Student: The target is an HTH hxlR-type domain-containing protein from Actinomycetes, with this sequence: MPAVLEGPLADLSAWKTDHCSLVKALELVGTRSTLLILREAYYGTTRFSGFARRIGITETVVARQLRQLTEAGLLARRPYRDEGGRTRDEYVLTDMGRDLLPVVIGLMQWADKHLQGRQPPLQYVEHGTGDPVTVELRTGDGRKVELDDLGIRLNPDWRRPRPQTGEH

The starting design is a 65-residue minibinder: SILEKIEKKFRLIKEAYDDDDDDNTVYFAYDKDDNEYVVIIDDDDNMTFKGDEDEYEKIMKILEE

Backbone model:
């Protein structure tokens, strides 16, 4: 059973996807290399050559992707001075970039379940306890939400784009 | 220096960068038509090839003009 499209959303022909949050997200992180760079940033990689070595992509691609992620606000350049007195940059996660952690881990756990032909290579646990961590949809009081219990409704505070003519 | 030679043909924007082992500096370079290239200069003041071979050849061709 699909999600429940509530109220005016029940008629799919009555609304547009041009303000879709998924489309906006894909414009920023919808490439293989942007997601792999984010994964490496969650692992603690901060330096240009580190991203290139860890991912196995060219430095040209890394340079462009780090710039894109920095301009989008997911990473920030942070200068530091090395032992030789040279000024260098690290690329560090912002709060915006950290907020994508559940998305990336959720994608990896989905791939572990459906696309690995054997045991997945990594486990995700709370550090210290070893307790397993999973990414799930839940209500504010902790009830798990499945697809056929997911309701999607119009946000009453959202402003629709103005039509050109013939509408009120 | 190689940087001075590059600046004669390209507008450069420095993307300051650290590599523990290689001390490379990364620049975005723009030719007269605003085509974008990535230029990587090592600590010996050499432009290194660390990316797309076609892009490197285009940069070198412009520098030889």
């Amino acid at each position: 059973m699909p999600a429940v499209l509530e109220g005016p959303l029940a008629d799919l022909s009555a609304w547009k996807t041009d303000h879709c949050s998924l489309v906006k997200a894909l414009e920023l992180v919808g490439t293989r290399s942007t997601l792999l760079i984010l994964r490496e940033a969650y692992y603690g990689t901060t330096r240009f050559s580190g991203f290139a070595r860890r991912i196995g992509i060219t430095e040209t691609v890394v340079a462009r992707q780090l710039r894109q992620l920095t301009e989008a606000g997911l990473l920030a350049r942070r200068p530091y001075r090395d032992e030789g007195g040279r000024t260098r940059d690290e690329y560090v996660l912002t709060d915006m970039g950290r907020d994508l952690l559940p998305v990336v881990i959720g994608l990896m756990q989905w791939a572990d379940k459906h696309l690995q032909g054997r045991q997945p290579p990594l486990q995700y646990v709370e550090h210290g306890t070893g307790d397993p961590v999973t990414v799930e949809l839940r209500t504010g009081d902790g009830r798990k939400v499945e697809l056929d219990d997911l309701g999607i409704r119009l946000n009453p505070d959202w402003r629709r784009p103005r039509p050109q003519t013939g509408e009120h | 220096s190689i940087l001075e030679k590059i600046e004669k043909k390209f507008r450069l924007i420095k993307e300051a960068y650290d590599d523990d082992d290689d001390d490379n500096t990364v620049y975005f370079a723009y030719d007269k038509d605003d085509n974008e290239y990535v230029v990587i200069i090592d600590d010996d003041d050499n432009m290194t090839f660390k990316g797309d071979e076609d892009e490197y050849e285009k940069i070198m061709k412009i520098l030889e003009e």

How does it sit on the target?

Tutor: It has no position that can be trusted, so there are no contacts to describe. All structures and binding outcomes here come from computation rather than measurement. Each variant is compared with the parent sequence, meaning the best design so far.

Student: Does Y30->R strengthen binding to the target?

Tutor: No, predicted binding stays about the same. This mutation puts a positive charge in place of an aromatic ring on the binder's second strand. Neither version docks convincingly, and Y30 stays.

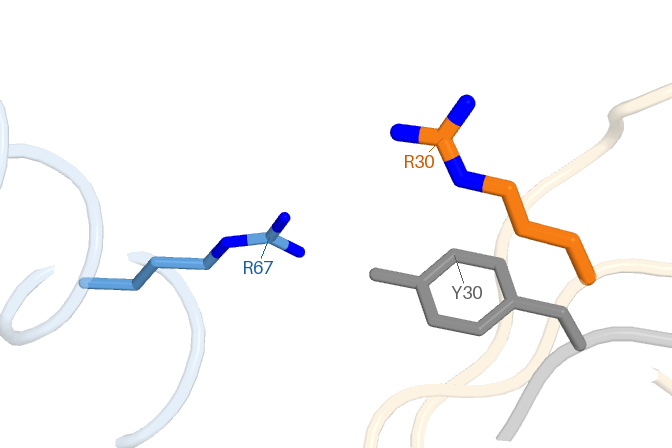
Y30->R is shown with target R67, with the old side chain gray, the new one orange and target residues blue. Dashes in these pictures mark polar contacts in a single prediction; a bond that most other predictions lack is treated as absent in the text.

Student: How does D19->E alter the way the binder recognises the target?

Tutor: Predicted recognition is essentially unchanged. The loop side chain grows longer and keeps its negative charge, but the binder's placement remains uncertain. The parent sequence stands.

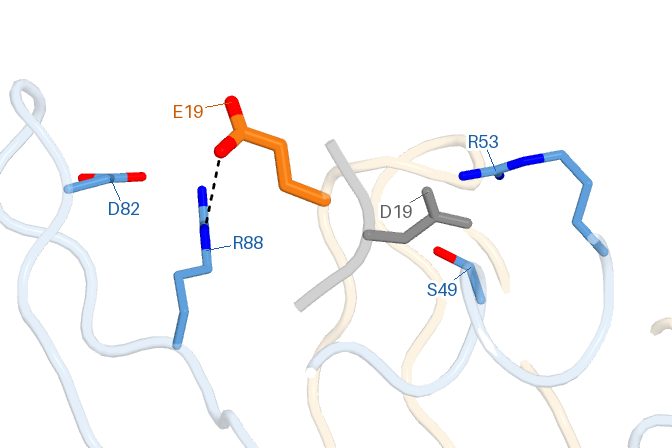
D19->E is shown with target S49, R53, D82 and R88.

Student: Does D20->H leave the binder's affinity intact?

Tutor: Yes, the expected affinity is about the same, though neither design has a reliable pose. Trading this loop acid for histidine therefore says little about what the position needs, and D20 remains.

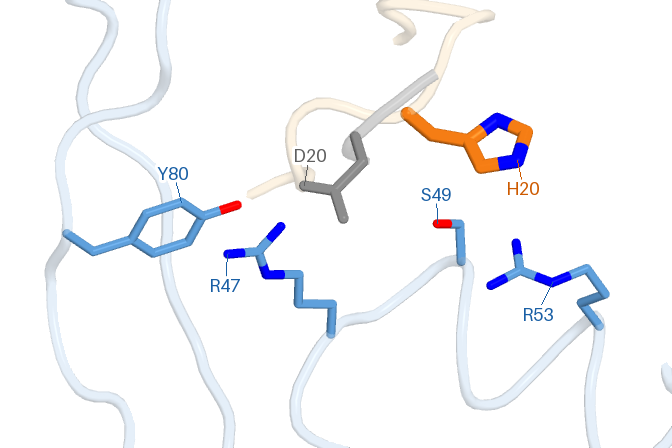
D20->H is shown with target R47, S49, R53 and Y80.

Student: How does the I40->F variant fare against the parent sequence?

Tutor: It fares better in the prediction, and the binder now takes up a definite position. F40, on its third strand, rests against target F48, E59 and T60. A broad aromatic ring probably covers this patch better than isoleucine can. This becomes the parent sequence.

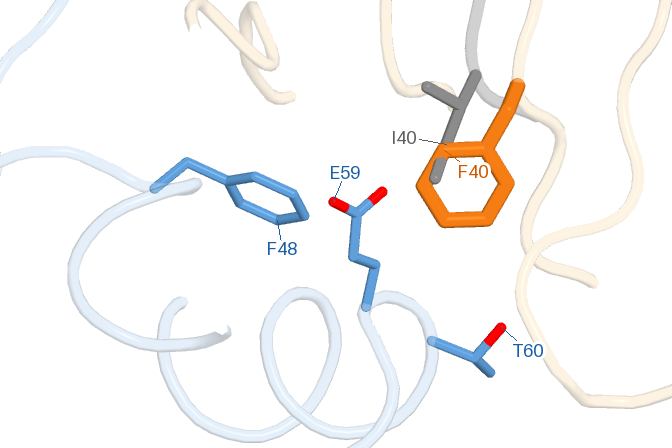
I40->F is shown with target F48, E59 and T60.

Student: What should D19->Y + E36->W + V38->L do to target engagement?

Tutor: Engagement is predicted to be much weaker, with no dependable pose left. In the parent sequence, loop residue D19 forms a salt bridge with target R47 and a hydrogen bond with target S49. On the binder's third strand, E36 pairs with target R64 and R67, while V38 nestles against target T60 and R64. The variant removes both acids and enlarges all three side chains. Lost charge pairing or crowding could be responsible, but no single mutation can be blamed. All are discarded.

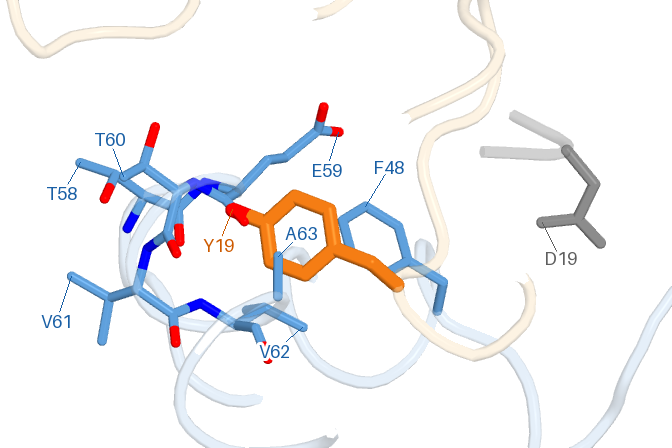
D19->Y is shown on the earlier design's pose, with target F48, T58, E59, T60, V61, V62 and A63.

Student: Would E36->Q + G51->A be a gain or a loss for binding?

Tutor: A large predicted loss, and the docking again becomes uncertain. Glutamine has nearly the shape of E36 but lacks the charge for its salt bridges to target R64 and R67. Binder G51 only grazes target T58, though alanine could restrict its loop. The missing charge is a plausible cause, but this pair cannot establish that. Neither mutation is kept.

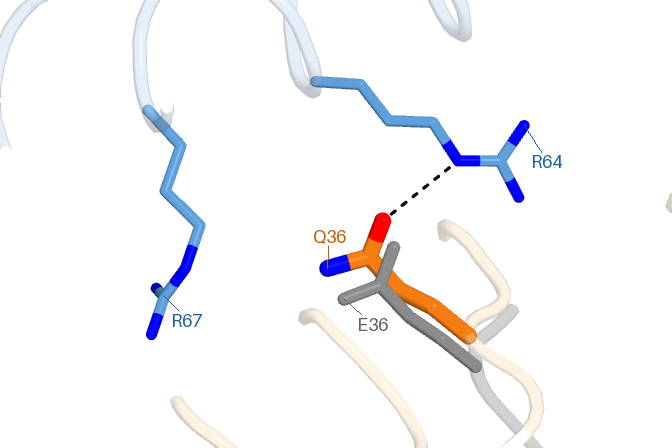
E36->Q is shown with target R64 and R67.

Student: Does F28->Y strengthen binding?

Tutor: No, predicted binding gets weaker, and the pose is no longer reliable. F28, on the binder's second strand, lies against A63, R64 and R67 of a target helix. Tyrosine adds only a hydroxyl, which may lack room or a hydrogen-bonding partner there. F28 stays.

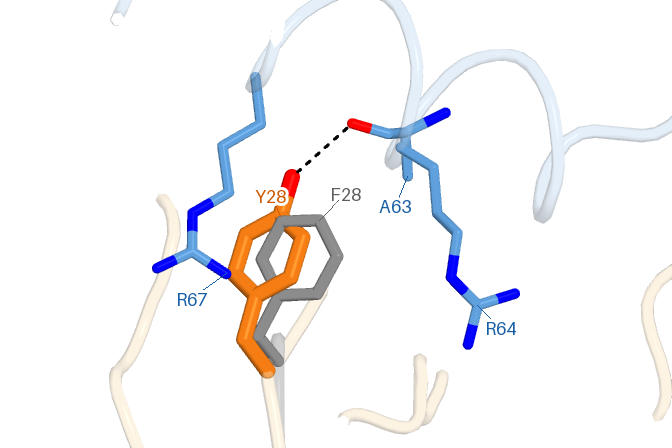
F28->Y is shown with target A63, R64 and R67.

Student: How does Y17->D + N24->I alter recognition?

Tutor: Recognition improves in the model. Y17, on the binder's first strand, simply leans on target R88. D17 keeps that contact, adds a salt bridge to target R86 and makes a backbone-to-backbone hydrogen bond with target D89, despite sitting near that residue's negative charge. On the second strand, N24 has no lasting contact, whereas I24 presses against target F48.

Elsewhere, binder A16 meets target Y91, and binder D18 bonds to the backbone of target F48 and S49 while escaping the like charge of target E59. Binder D19 loses its hydrogen bond to target S49, and binder K50 its salt bridge to target E59. Both mutations suit their surroundings, so the credit cannot be divided. Both enter the parent sequence.

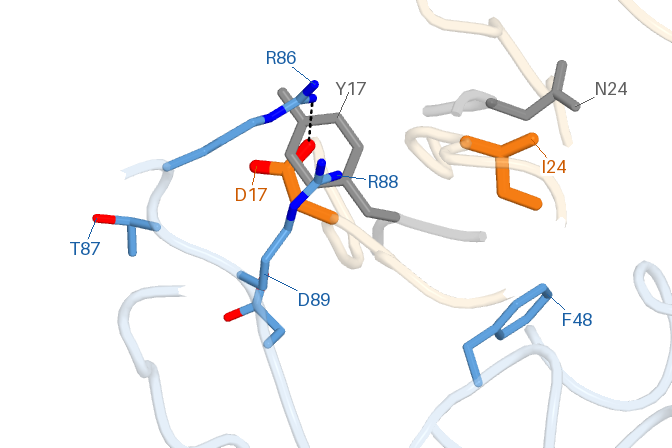
Y17->D + N24->I is shown with target F48, R86, T87, R88 and D89.

Student: Does D18->T + D21->L + D43->I leave affinity intact?

Tutor: Yes, predicted affinity is roughly intact. On the first strand, T18 still touches target F48 and keeps a backbone hydrogen bond with target R88, but loses the bonds D18 makes to target F48 and S49. In the loops, L21 reaches target F48, S49 and E59 where D21 has no steady partner, and I43 gives up the salt bridge to target R86. Binder E15 also comes to rest on target R67. New packing may offset the lost polar contacts, and the parent sequence is retained.

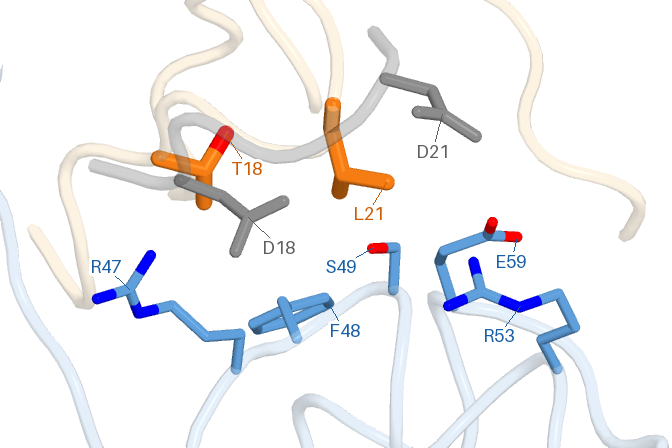
D18->T + D21->L is shown with target R47, F48, S49, R53 and E59.

Student: How does the E36->M variant fare?

Tutor: It fares far worse in the prediction, losing its defined pose. Methionine is long and flexible like glutamate but cannot form salt bridges with target R64 and R67. This time the mutation stands alone. Since the tryptophan and glutamine variants also lack the charge, the acid is probably what matters. E36 stays.

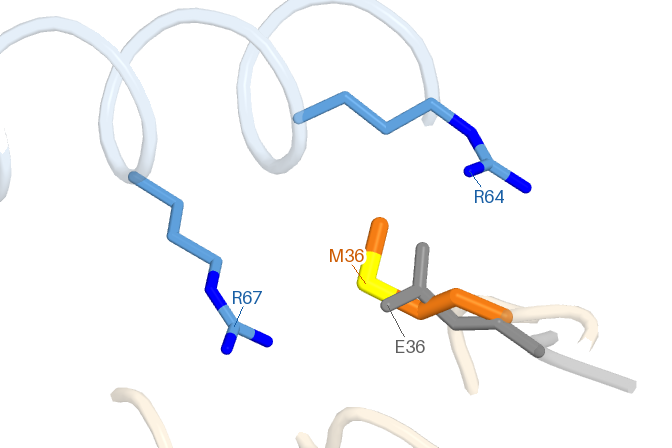
E36->M is shown with target R64 and R67.

Student: What follows from D19->P for target engagement?

Tutor: The prediction is stronger engagement. P19 still lies against target R47 and R88, but forfeits the aspartate's salt bridge to R47 and hydrogen bond to target Y80. In return, it removes a negative charge near target D82. Binder D17 also gains a salt bridge with target R88 and no longer crowds the charge of target D89. Reduced repulsion and a stiffer loop may outweigh the lost bonds. P19 is carried forward.

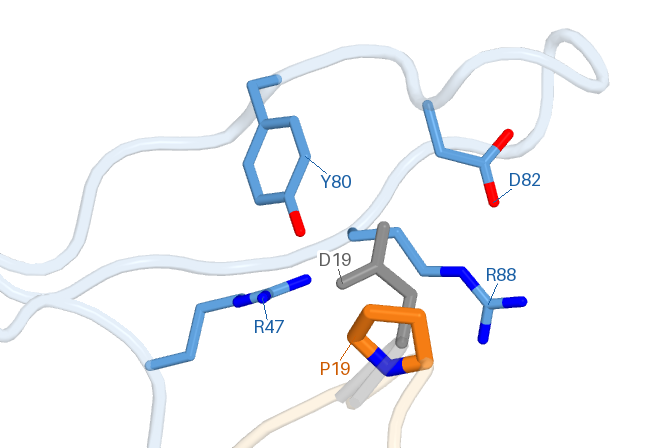
D19->P is shown with target R47, Y80, D82 and R88.

Student: Would E7->K be a gain or a loss?

Tutor: A predicted loss. Position 7, in the binder's first helix, has no steady target contact with either residue. Binder V38 slips away from target A63, but the contacts do not really explain the result. A more positive binder might suit this arginine-rich surface less well. E7 remains.

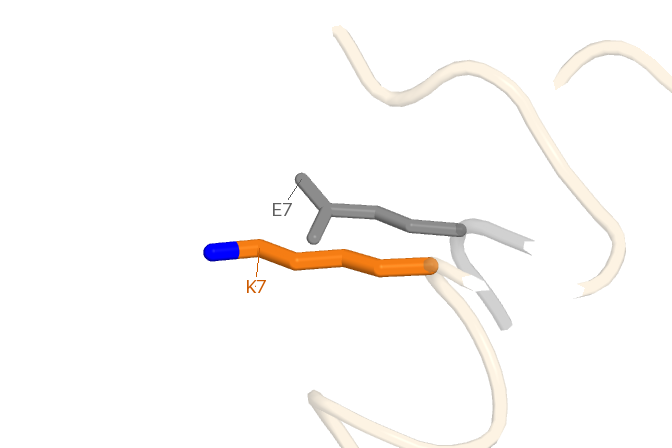
E7->K is shown with no target residue close enough to draw.

Student: Does I13->E + D20->G + V26->I strengthen binding?

Tutor: Yes, it strengthens predicted binding. On the first strand, I13 has no steady partner, while E13 forms a salt bridge with target R67. In the loop, G20 merely brushes target S49, surrendering the aspartate's hydrogen bond there and its salt bridges to target R47 and R53. On the second strand, I26 touches target F48 as valine does, with a slightly larger side chain.

Binder E15 also pairs with target R67, while binder E36 lets go of it and keeps target R64. Binder A16 gains contact with target D89, as P19 leaves target R47 and V38 leaves target A63. The new charge pairs may help, but only the combination is judged. All three mutations join the parent sequence.

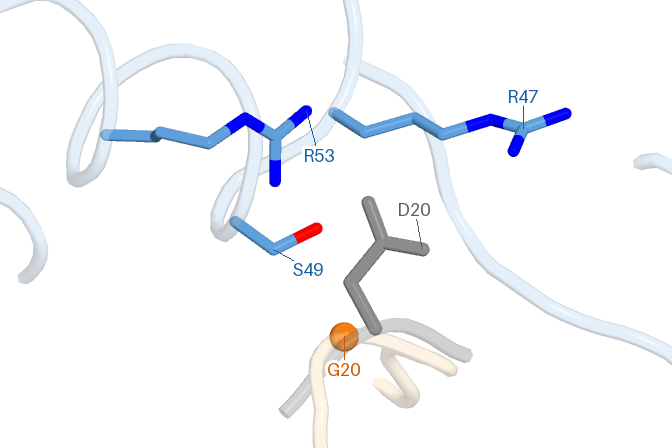
D20->G is shown with target R47, R53 and S49.

Student: How does F49->L + E53->K alter recognition?

Tutor: Predicted recognition improves. Binder position 49 is in a loop and binder position 53 is in the second helix, and neither holds a target contact before or after. Nearby, binder D52 settles against target T60 and gains a backbone hydrogen bond with it. The effect may be an indirect adjustment of this loop, and it shows that added positive charge is not always harmful. Both mutations are kept.

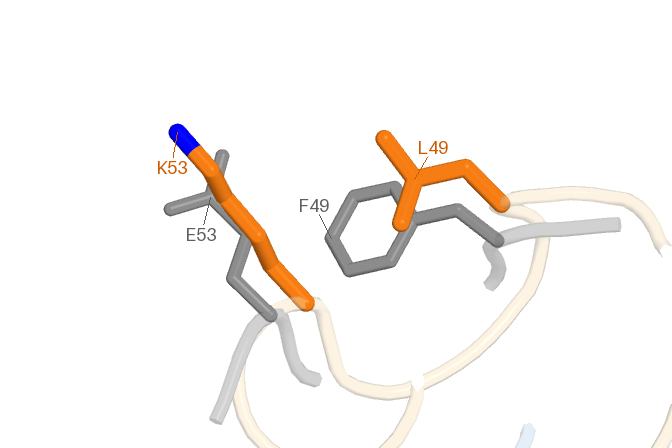
F49->L + E53->K is shown with no target residue close enough to draw.

Student: Does F40->Q leave affinity intact?

Tutor: No, predicted affinity drops. Q40 still touches target F48 and E59, even adding a hydrogen bond to E59, but loses target T60. Binder I24 leaves target F48, K50 leaves target E59, and D52 loses its backbone bond to target T60. New contacts from binder E15, D23 and V38 to target R67, R86 and A63, respectively, do not make up for this. With the earlier isoleucine result, this suggests that the site prefers a broad aromatic ring. F40 stays.

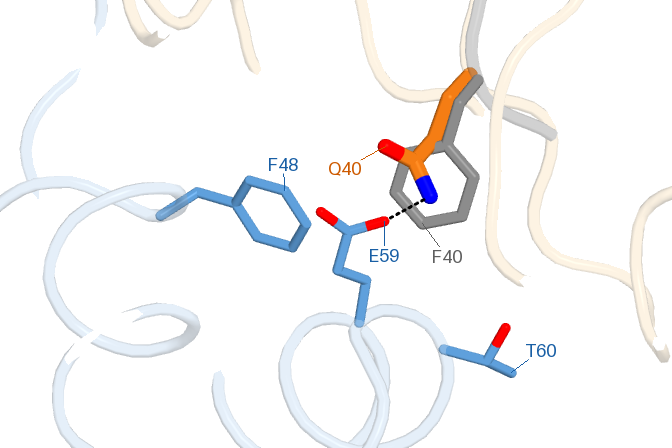
F40->Q is shown with target F48, E59 and T60.

Student: How does the D43->V variant fare?

Tutor: It fares about equally in the prediction. Valine in this loop hardly reaches target R86, so the aspartate's salt bridge disappears. Binder D23 pairs with R86 instead, and binder E15 rests on target R67. As with the isoleucine variant, the salt bridge from position 43 looks dispensable. The parent sequence is unchanged.

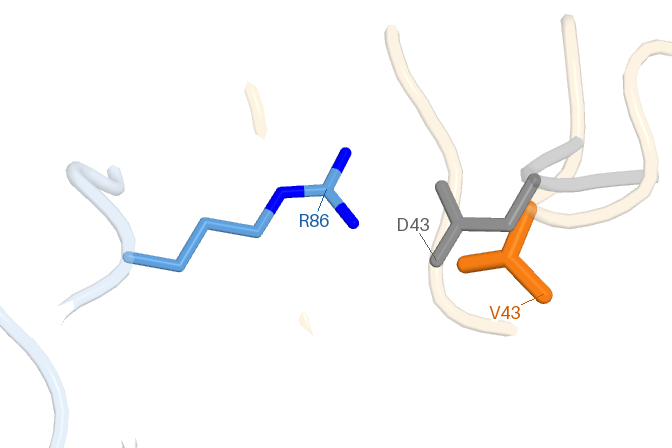
D43->V is shown with target R86.

Student: Which design comes out best overall?

Tutor: The one carrying I13->E + Y17->D + D19->P + D20->G + N24->I + V26->I + I40->F + F49->L + E53->K. It has a confidently modelled interface and is predicted to bind far better than the start. Its sequence is: SILEKIEKKFRLEKEADDPGDDDITIYFAYDKDDNEYVVFIDDDDNMTLKGDKDEYEKIMKILEE

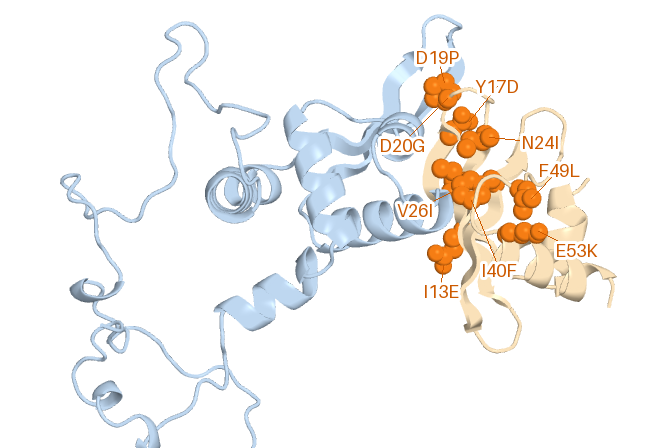
The final complex shows the target in pale blue and the binder in pale orange, with side chains that differ from the start as orange spheres.

Student: So what does this target want from a binder?

Tutor: The predictions favor a nonpolar center surrounded by well-placed acids. Binder F40, I24 and I26 gather around target F48, while F28 and V38 lie along the target helix bearing T60, A63 and R64. The clearest single-position evidence supports phenylalanine at 40 and 28, and glutamate at 36 facing target R64.

Around this center, binder E13 and E15 pair with target R67, and D17 pairs with target R86 and R88 while bonding to the backbone of target D89, although these acids are never varied alone. Proline is favored over aspartate at binder position 19, and position 43 tolerates a nonpolar residue.

The predictions argue against removing the charge at binder position 36, adding a hydroxyl at 28, replacing the ring at 40 with glutamine, or putting lysine at 7. An acid seems most useful where it reaches a target arginine without also approaching one of the target's own acids.